# Side-chain recognition in a minibinder for a Neobacillus cupredoxin domain

The target is a cupredoxin domain-containing protein from Neobacillus.

Target sequence: MALAGMNLSPTTMLAYIGVLGESRASASKATMKDGVQVVNMTANVTSYTPNTLYVKKGIPVKLVVNAEQLTGCNSTIVIPDMNIEQKLQAGKNIIEFTPVNEEIPFSCWMGMKRGIIKAINE

Starting binder sequence: DDEDIRIAERFFRENGREMPPELRAELREARGVSRAELARRFRREARRALSREGREMLRRLARVIAQ

Modelled complex:
Amino acid sequence: MALAGMNLSPTTMLAYIGVLGESRASASKATMKDGVQVVNMTANVTSYTPNTLYVKKGIPVKLVVNAEQLTGCNSTIVIPDMNIEQKLQAGKNIIEFTPVNEEIPFSCWMGMKRGIIKAINE
Amino acid sequence: DDEDIRIAERFFRENGREMPPELRAELREARGVSRAELARRFRREARRALSREGREMLRRLARVIAQ
């Protein structure tokens, strides 16, 4: 009797999927330049765009974050697996690291905006 | 009513932080959701939080909004 799809979660909860909401899915891949992987992302009021970044594992990454408008949450980006907590300035921000994990989550300081860096072997 | 929003605004003020405008928008979208359910959602987000400060603030907010 597998009624898991019929379990008692209210349908209205799906309509309210985020007091802190999920970002719209979007993705981009890093571009190689002089042995460094360059990937661009925009940090706006509601999301990171794109929110999924594909990189190669073990190769240095230069993450270029364009901060359009700094609110309380998006003023700091946190990438704990890379020991990064960086306060953003308006405009262009550079974050550098070498990914050693296959999945590297990041967010603003309170978690209202989230993204993930997927580091692919080879 | 906007009671949830006023509670959250007071919480951030008392903790010396500006309430994120995106949280205000999320609470407006969540009108009709019980405060107990909002507290559960804040606790869920605290478990997912990547920063220690964010986790602690979400846990505190959950406690305050459930009252």

All structures and outcomes are computed rather than measured, with each effect drawn from a comparison of predicted interfaces.

## Round 1

The binder receives Glu22→Asp + Glu53→Pro + Gly54→Ala + Leu58→Trp. Its Glu22 touches target Met112 and forms a salt bridge with Lys113. In helix 4, Glu53 meets target Trp109, Leu58 meets target Met110, and Gly54 grazes both. With these replacements, predicted binding improves, and the variant becomes the parent sequence.

Ala54 now rests against target Trp109 and Met110, while Trp58 hydrogen-bonds to the Met110 backbone and also reaches Met112. Pro53 still meets Trp109, and Asp22 gives up the salt bridge. As the pose shifts, binder Glu18 gains a hydrogen bond to the target Gly72 backbone and Ser51 loses one to Trp109. Fuller nonpolar packing may explain the gain, though no replacement is isolated.

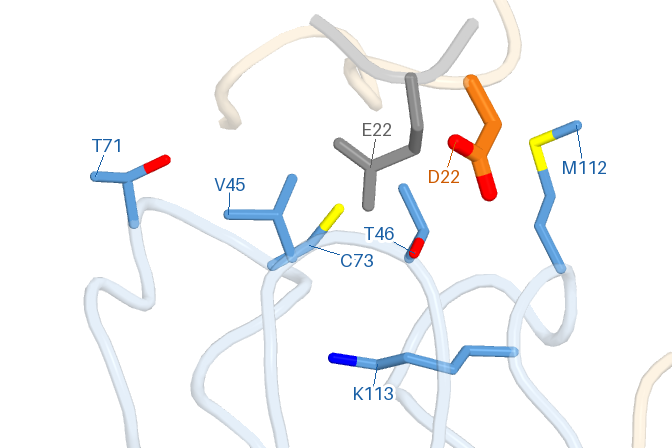
Glu22→Asp near target Met112 and Lys113, with the old side chain gray, the new one orange and target residues blue. Each close-up shows one of several predicted models, with close polar atoms joined by dashes; a bond that most other predictions lack is treated as absent in the text.

## Round 2

The replacements are Glu18→Lys + Arg48→Gln + Leu50→Lys + Ser51→Thr. Glu18 bonds to target Gly72, Arg48 lies near the like-charged target Arg114, and Ser51 skims target Trp109. Leu50 covers a target patch of Pro80, Pro105, Phe106 and Ser107. If the binder undergoes these changes, its complex is predicted to form far less readily.

No reliable pose emerges. Placing a charged lysine on that largely nonpolar patch is one plausible cost.

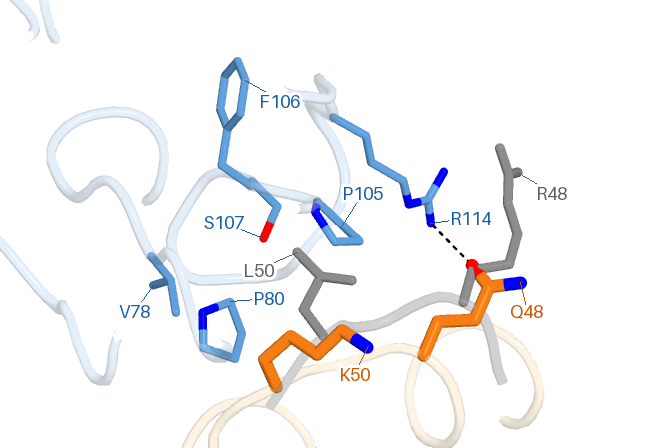
Leu50→Lys + Arg48→Gln beside target Pro80, Phe106 and Arg114.

## Round 3

This round makes Arg17→Val + Asp22→Gln + Pro53→Leu + Trp58→Ile. Arg17 and Pro53 lean on target Trp109, Asp22 on target Met112, and Trp58 on both Met110 and Met112. Once so altered, the binder is expected to hold the target far more loosely.

Its placement is uncertain, but an isoleucine side chain cannot donate a hydrogen bond as tryptophan's indole can, which may contribute.

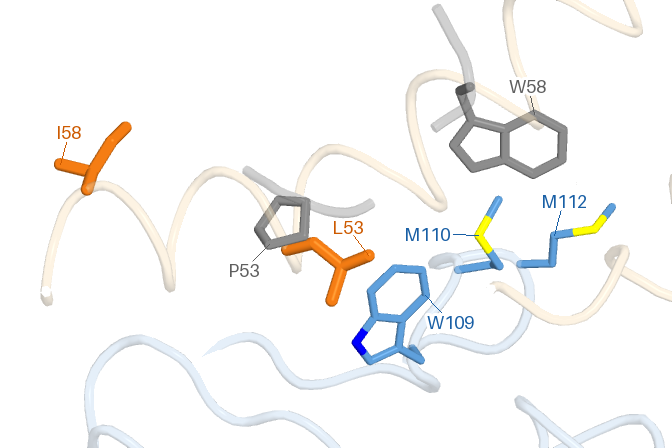
Trp58→Ile + Pro53→Leu, laid onto the parent pose, with target Trp109, Met110 and Met112.

## Round 4

In Leu23→Lys + Ala49→Phe, the original helix 2 leucine touches target Met112, and the loop alanine just reaches target Met110. The computed effect is strongly unfavorable for binding.

There is no dependable structure to show why. Either a charge beside methionine or a bulky ring in limited space could be responsible.

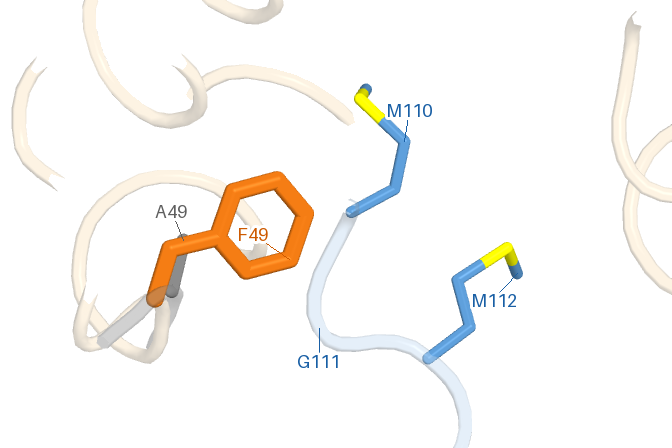
Ala49→Phe, laid onto the parent pose, with target Met110, Gly111 and Met112.

## Round 5

Next comes Glu45→Asn + Leu50→Met + Pro53→Lys + Trp58→Leu. Glu45 grazes target Met112, Leu50 covers the target's Phe106 patch, Pro53 meets target Trp109, and Trp58 spans target Met110 and Met112. The variant's predicted affinity sinks far below that of the parent sequence.

The binding geometry is unresolved. As in round 3, removing the indole at position 58 is one suspect among several.

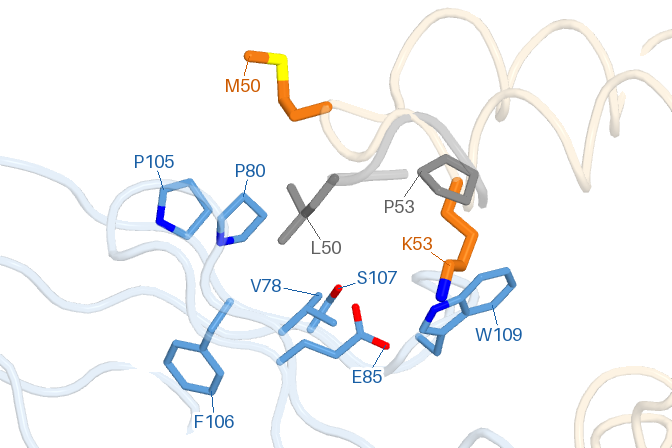
Leu50→Met + Pro53→Lys, laid onto the parent pose, with target Pro80, Phe106 and Trp109.

## Round 6

The pair Glu26→Leu + Ala54→Arg alters a glutamate at the edge of target Met112 and an alanine seated against target Trp109 and Met110. It would seem to leave modelled affinity much lower.

No trustworthy pose results. Arginine is probably too large and polar for a site occupied by a methyl group.

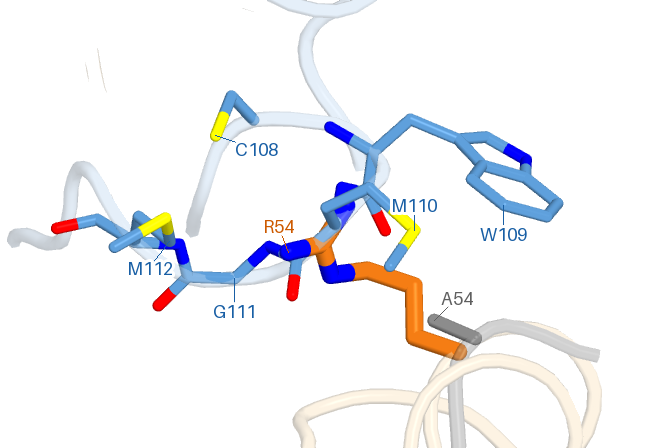
Ala54→Arg, laid onto the parent pose, near target Trp109 and Met110.

## Round 7

The binder takes Arg17→Leu + Glu18→His + Arg48→Asp + Ala54→Ile. Arg17 and Ala54 contact target Trp109, Glu18 bonds to target Gly72, and Arg48 neighbors target Arg114. With these replacements, predicted binding weakens sharply.

The new contacts cannot be assigned. Aspartate could in principle attract Arg114, but crowding at position 54 or changes at 17 and 18 may outweigh any benefit.

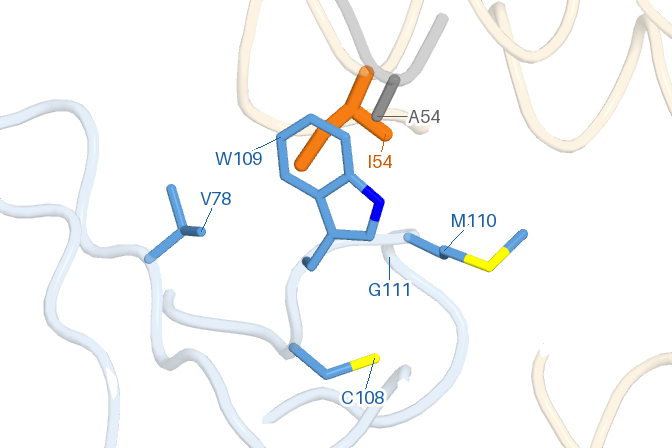
Ala54→Ile beside target Val78, Trp109 and Met110.

## Round 8

Leu50→Ile + Ala54→Gly reshapes the side chain on the target's Phe106 patch and removes the methyl group facing target Trp109 and Met110. If the binder undergoes both changes, its complex is expected to form less readily.

Ile50 keeps the patch and adds target Val78, but Gly54 only brushes Trp109. Binder Pro53 leaves that ring and Glu18 loses its hydrogen bond, although Asp22 pairs with target Lys113. The missing methyl group is the likelier cause, since glycine both packs less and favors a helix less than alanine.

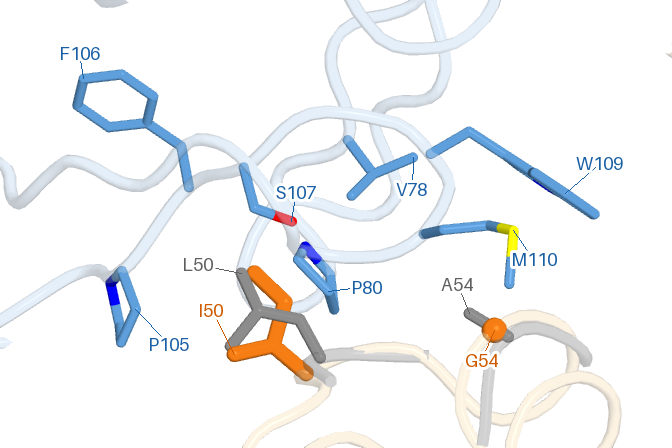
Leu50→Ile + Ala54→Gly with target Val78, Phe106, Trp109 and Met110.

## Round 9

Leu50→Ile + Ser51→Asn changes two loop neighbors, the leucine on the target's Phe106 patch and the serine skimming target Trp109. Once these are in place, the binder is predicted to bind more tightly, and the variant becomes the parent sequence.

Both new residues touch target Val78, and Asn51 hydrogen-bonds to the Trp109 backbone. Its longer amide side chain plausibly spans a gap that serine leaves in this pose. The result also strengthens the case against glycine in round 8.

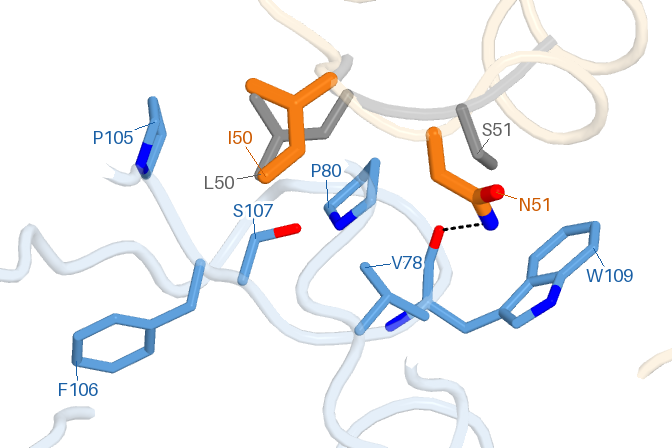
Leu50→Ile + Ser51→Asn with target Val78, Phe106 and Trp109.

## Round 10

The replacements are Arg17→Lys + Arg48→Lys + Ile50→Leu + Met57→Tyr. Arg17 contacts target Trp109, Arg48 faces target Arg114, Ile50 covers the target's Phe106 patch, and Met57 lies across target Trp109 and Met110. The computed effect on binding is highly unfavorable.

Both lysines and Tyr57 keep their predecessors' partners, while Leu50 trades target Val78 and Pro80 for Arg114. Binder Glu18 leaves target Gly72, and Pro20 leaves Met110. These scattered losses suggest a poorer fit, despite a new salt bridge from Asp22 to target Lys113.

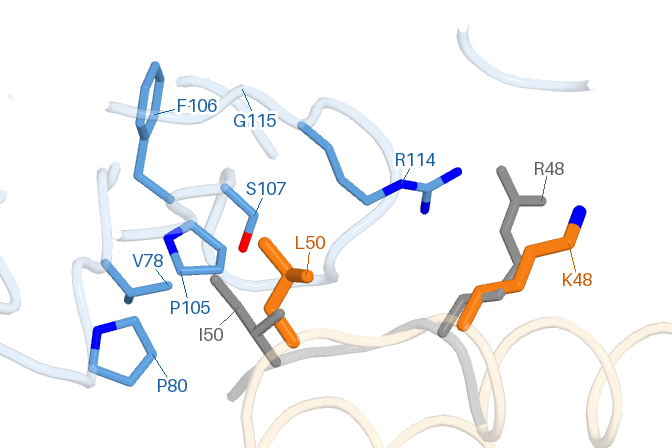
Ile50→Leu + Arg48→Lys with target Val78, Pro80, Phe106 and Arg114.

## Round 11

Phe12→Trp + Glu18→Leu enlarges a helix 1 ring touching target Met110 and replaces the glutamate bonded to target Gly72. Modelled affinity falls far below that of the parent sequence.

Trp12 still meets Met110, but the pose shifts, binder Pro20 slips off that methionine, and Leu18 finds no lasting partner. The lost hydrogen bond and the larger ring may both contribute.

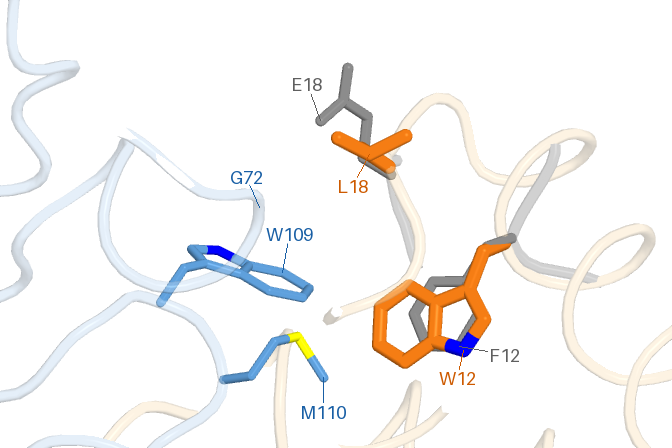
Phe12→Trp + Glu18→Leu near target Gly72 and Met110, with the old binder laid onto the new pose.

## Round 12

In Arg17→Leu + Glu45→Gln, the original arginine lies against target Trp109, and the helix 3 glutamate grazes target Met112 and Arg114. The pair would seem to leave predicted affinity lower.

Leu17 scarcely reaches Trp109, and Gln45 only brushes target Gly111. Leucine probably lacks the reach of arginine, whose positive charge also suits an aromatic face.

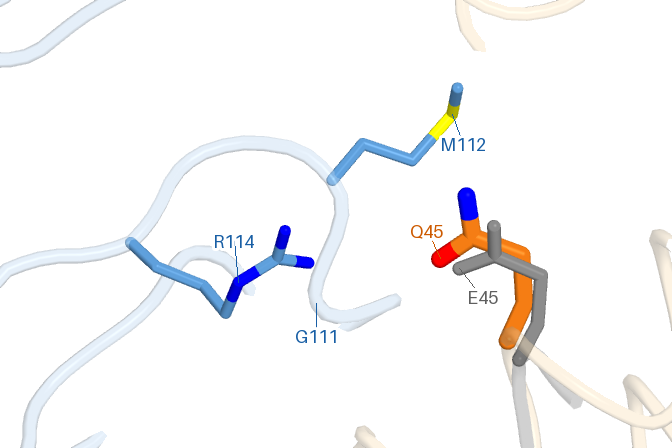
Glu45→Gln near target Gly111, Met112 and Arg114.

## Round 13

Glu45→Gln + Ala49→Thr alters two marginal contacts, the glutamate's with target Met112 and Arg114 and the alanine's with target Met110. With this pair, predicted binding improves, and the variant becomes the parent sequence.

Gln45 hydrogen-bonds to the target Gly111 backbone, Thr49 lightly touches Met110 and Gly111, and binder Ile50 releases target Val78. The new bond is a likely benefit. Gln45 does not form it in round 12, so it may depend on having Thr49 or keeping Arg17.

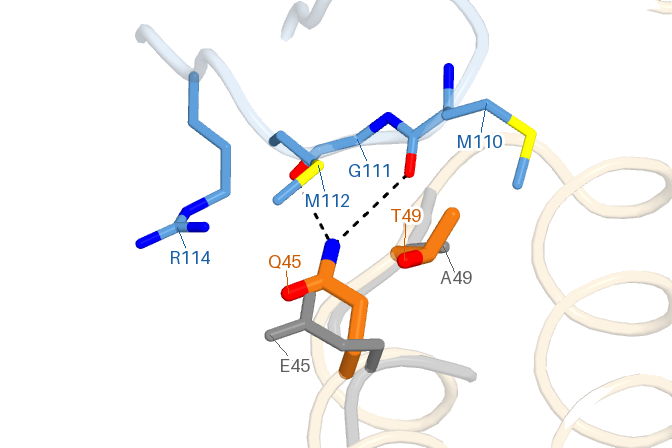
Glu45→Gln + Ala49→Thr with target Met110, Gly111, Met112 and Arg114.

## Round 14

This round makes Arg17→Lys + Asp22→Glu + Leu23→Glu + Ala54→Ser. Arg17 and Ala54 contact target Trp109, while Asp22 and, faintly, Leu23 touch target Met112. If the binder undergoes these changes, its complex is predicted to form much less readily.

Glu22 forms a salt bridge with target Lys113 and Ser54 bonds to the Trp109 backbone. However, binder Pro20 and Pro53 lose their packing against target Met110 and Trp109, respectively. The added polar contacts apparently do not compensate.

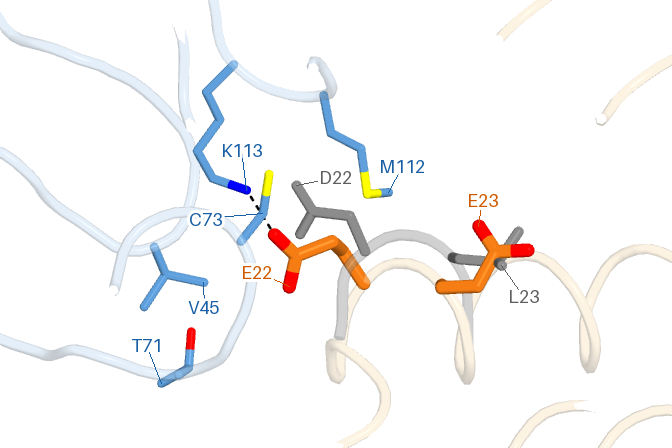
Asp22→Glu + Leu23→Glu near target Met112 and Lys113.

## Round 15

Next is Leu23→Phe + Arg48→Tyr + Thr49→Ile + Ala54→Glu. Leu23 grazes target Met112, Arg48 neighbors target Arg114, Thr49 skims target Met110 and Gly111, and Ala54 abuts target Trp109 and Met110. Once so changed, the binder is expected to bind far more loosely.

No clear pose is found. Added bulk, particularly a charged group at position 54, is a reasonable but unisolated explanation.

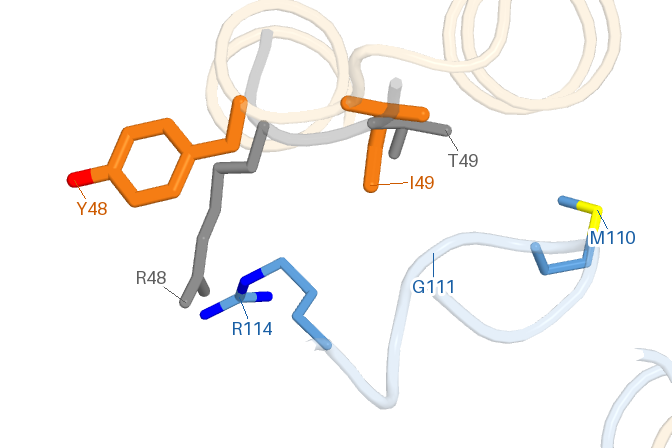
Arg48→Tyr + Thr49→Ile, laid onto the parent pose, with target Met110, Gly111 and Arg114.

## Round 16

Asp22→Ser + Ala54→Ile shortens a side chain touching target Met112 and enlarges one facing target Trp109 and Met110. The modelled effect is strongly unfavorable for binding.

The arrangement is uncertain, as with Ile54 in round 7. Together, the two rounds suggest that even a nonpolar residue must be small here.

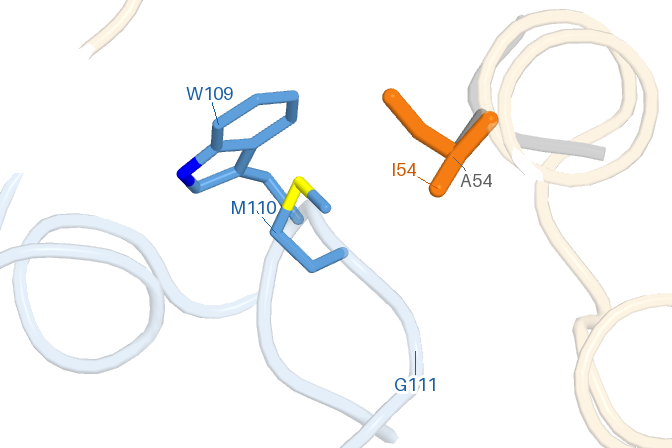
Ala54→Ile beside target Trp109, Met110 and Gly111.

## Round 17

The binder receives Glu18→Asp + Pro20→Asp + Leu23→Val + Asn51→Glu. Glu18 and Asn51 bond to the target backbone at Gly72 and Trp109. Pro20 nestles among target Cys73, Met110 and Met112, the last of which Leu23 grazes. Predicted affinity drops far below that of the parent sequence.

Without a credible pose, the cause is open. A carboxylate among sulfur-bearing side chains may be costly, and both hydrogen bonds are put at risk.

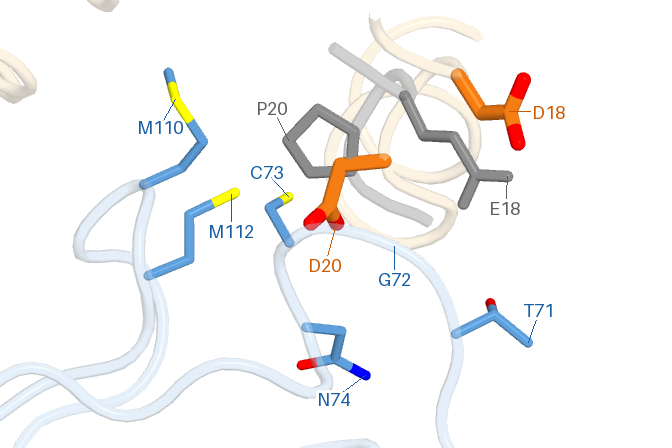
Pro20→Asp + Glu18→Asp, laid onto the parent pose, with target Gly72, Cys73, Met110 and Met112.

## Round 18

The replacements are Glu18→Leu + Glu26→Phe + Arg48→Ser + Met57→Trp. Glu18 bonds to target Gly72, Glu26 brushes target Met112, Arg48 faces target Arg114, and Met57 covers target Trp109 and Met110. They would seem to leave computed affinity much lower.

Ser48 exchanges the like-charge pairing for a hydrogen bond to Arg114, and Trp57 keeps both partners. Phe26 makes no consistent contact, and Leu18 merely skims target Gly72 and Cys73. As in round 11, losing the Glu18 bond is a likely cost.

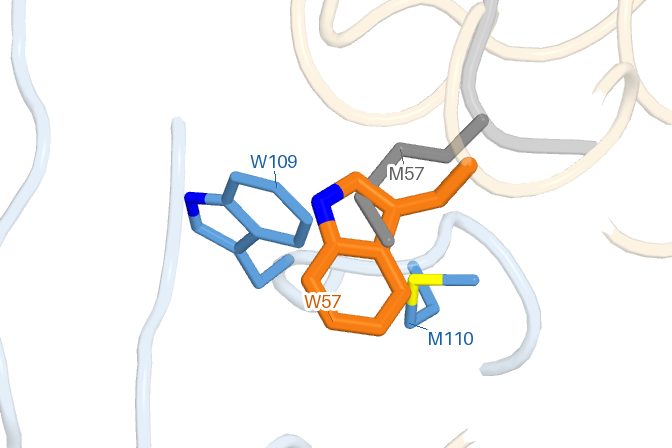
Met57→Trp against target Trp109 and Met110.

## What the target wants from a binder

The best design comes from round 13 and also carries the replacements of rounds 1 and 9. It is predicted to bind far better than the starting binder, through a confidently modelled interface.

Final binder sequence: DDEDIRIAERFFRENGREMPPDLRAELREARGVSRAELARRFRRQARRTINRPAREMWRRLARVIAQ

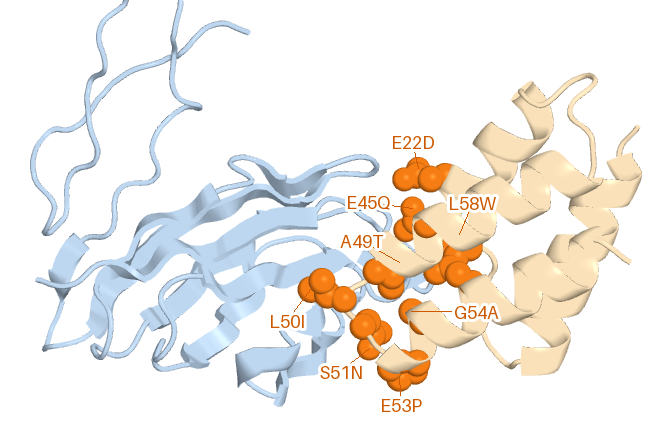
The final complex, with the target pale blue, the binder pale orange and side chains that differ from the start as orange spheres.

The predictions favor close packing around the target loop bearing Trp109, Met110 and Met112. Binder helix 4 supplies a compact Pro53, a small Ala54, a flexible Met57 and a large, hydrogen-bonding Trp58. The binder's aromatic Phe12, long Arg17, nonpolar Pro20 and short Asp22 complete the cover, while the branched, nonpolar Ile50 occupies the target's Phe106 patch.

They also favor polar side chains that reach the target backbone: Glu18 to Gly72, Gln45 to Gly111 and Asn51 to Trp109. Charge pairing appears less important. A salt bridge to target Lys113 rescues no variant, and the best design tolerates binder Arg48 beside target Arg114.

The predictions disfavor variants that replace binder Ala54, Glu18, Arg17 or Trp58, or that put a charge at positions 20, 23 or 50. Because every round combines replacements, these preferences are inferences, firmest at positions 18 and 54, where several different side chains point the same way.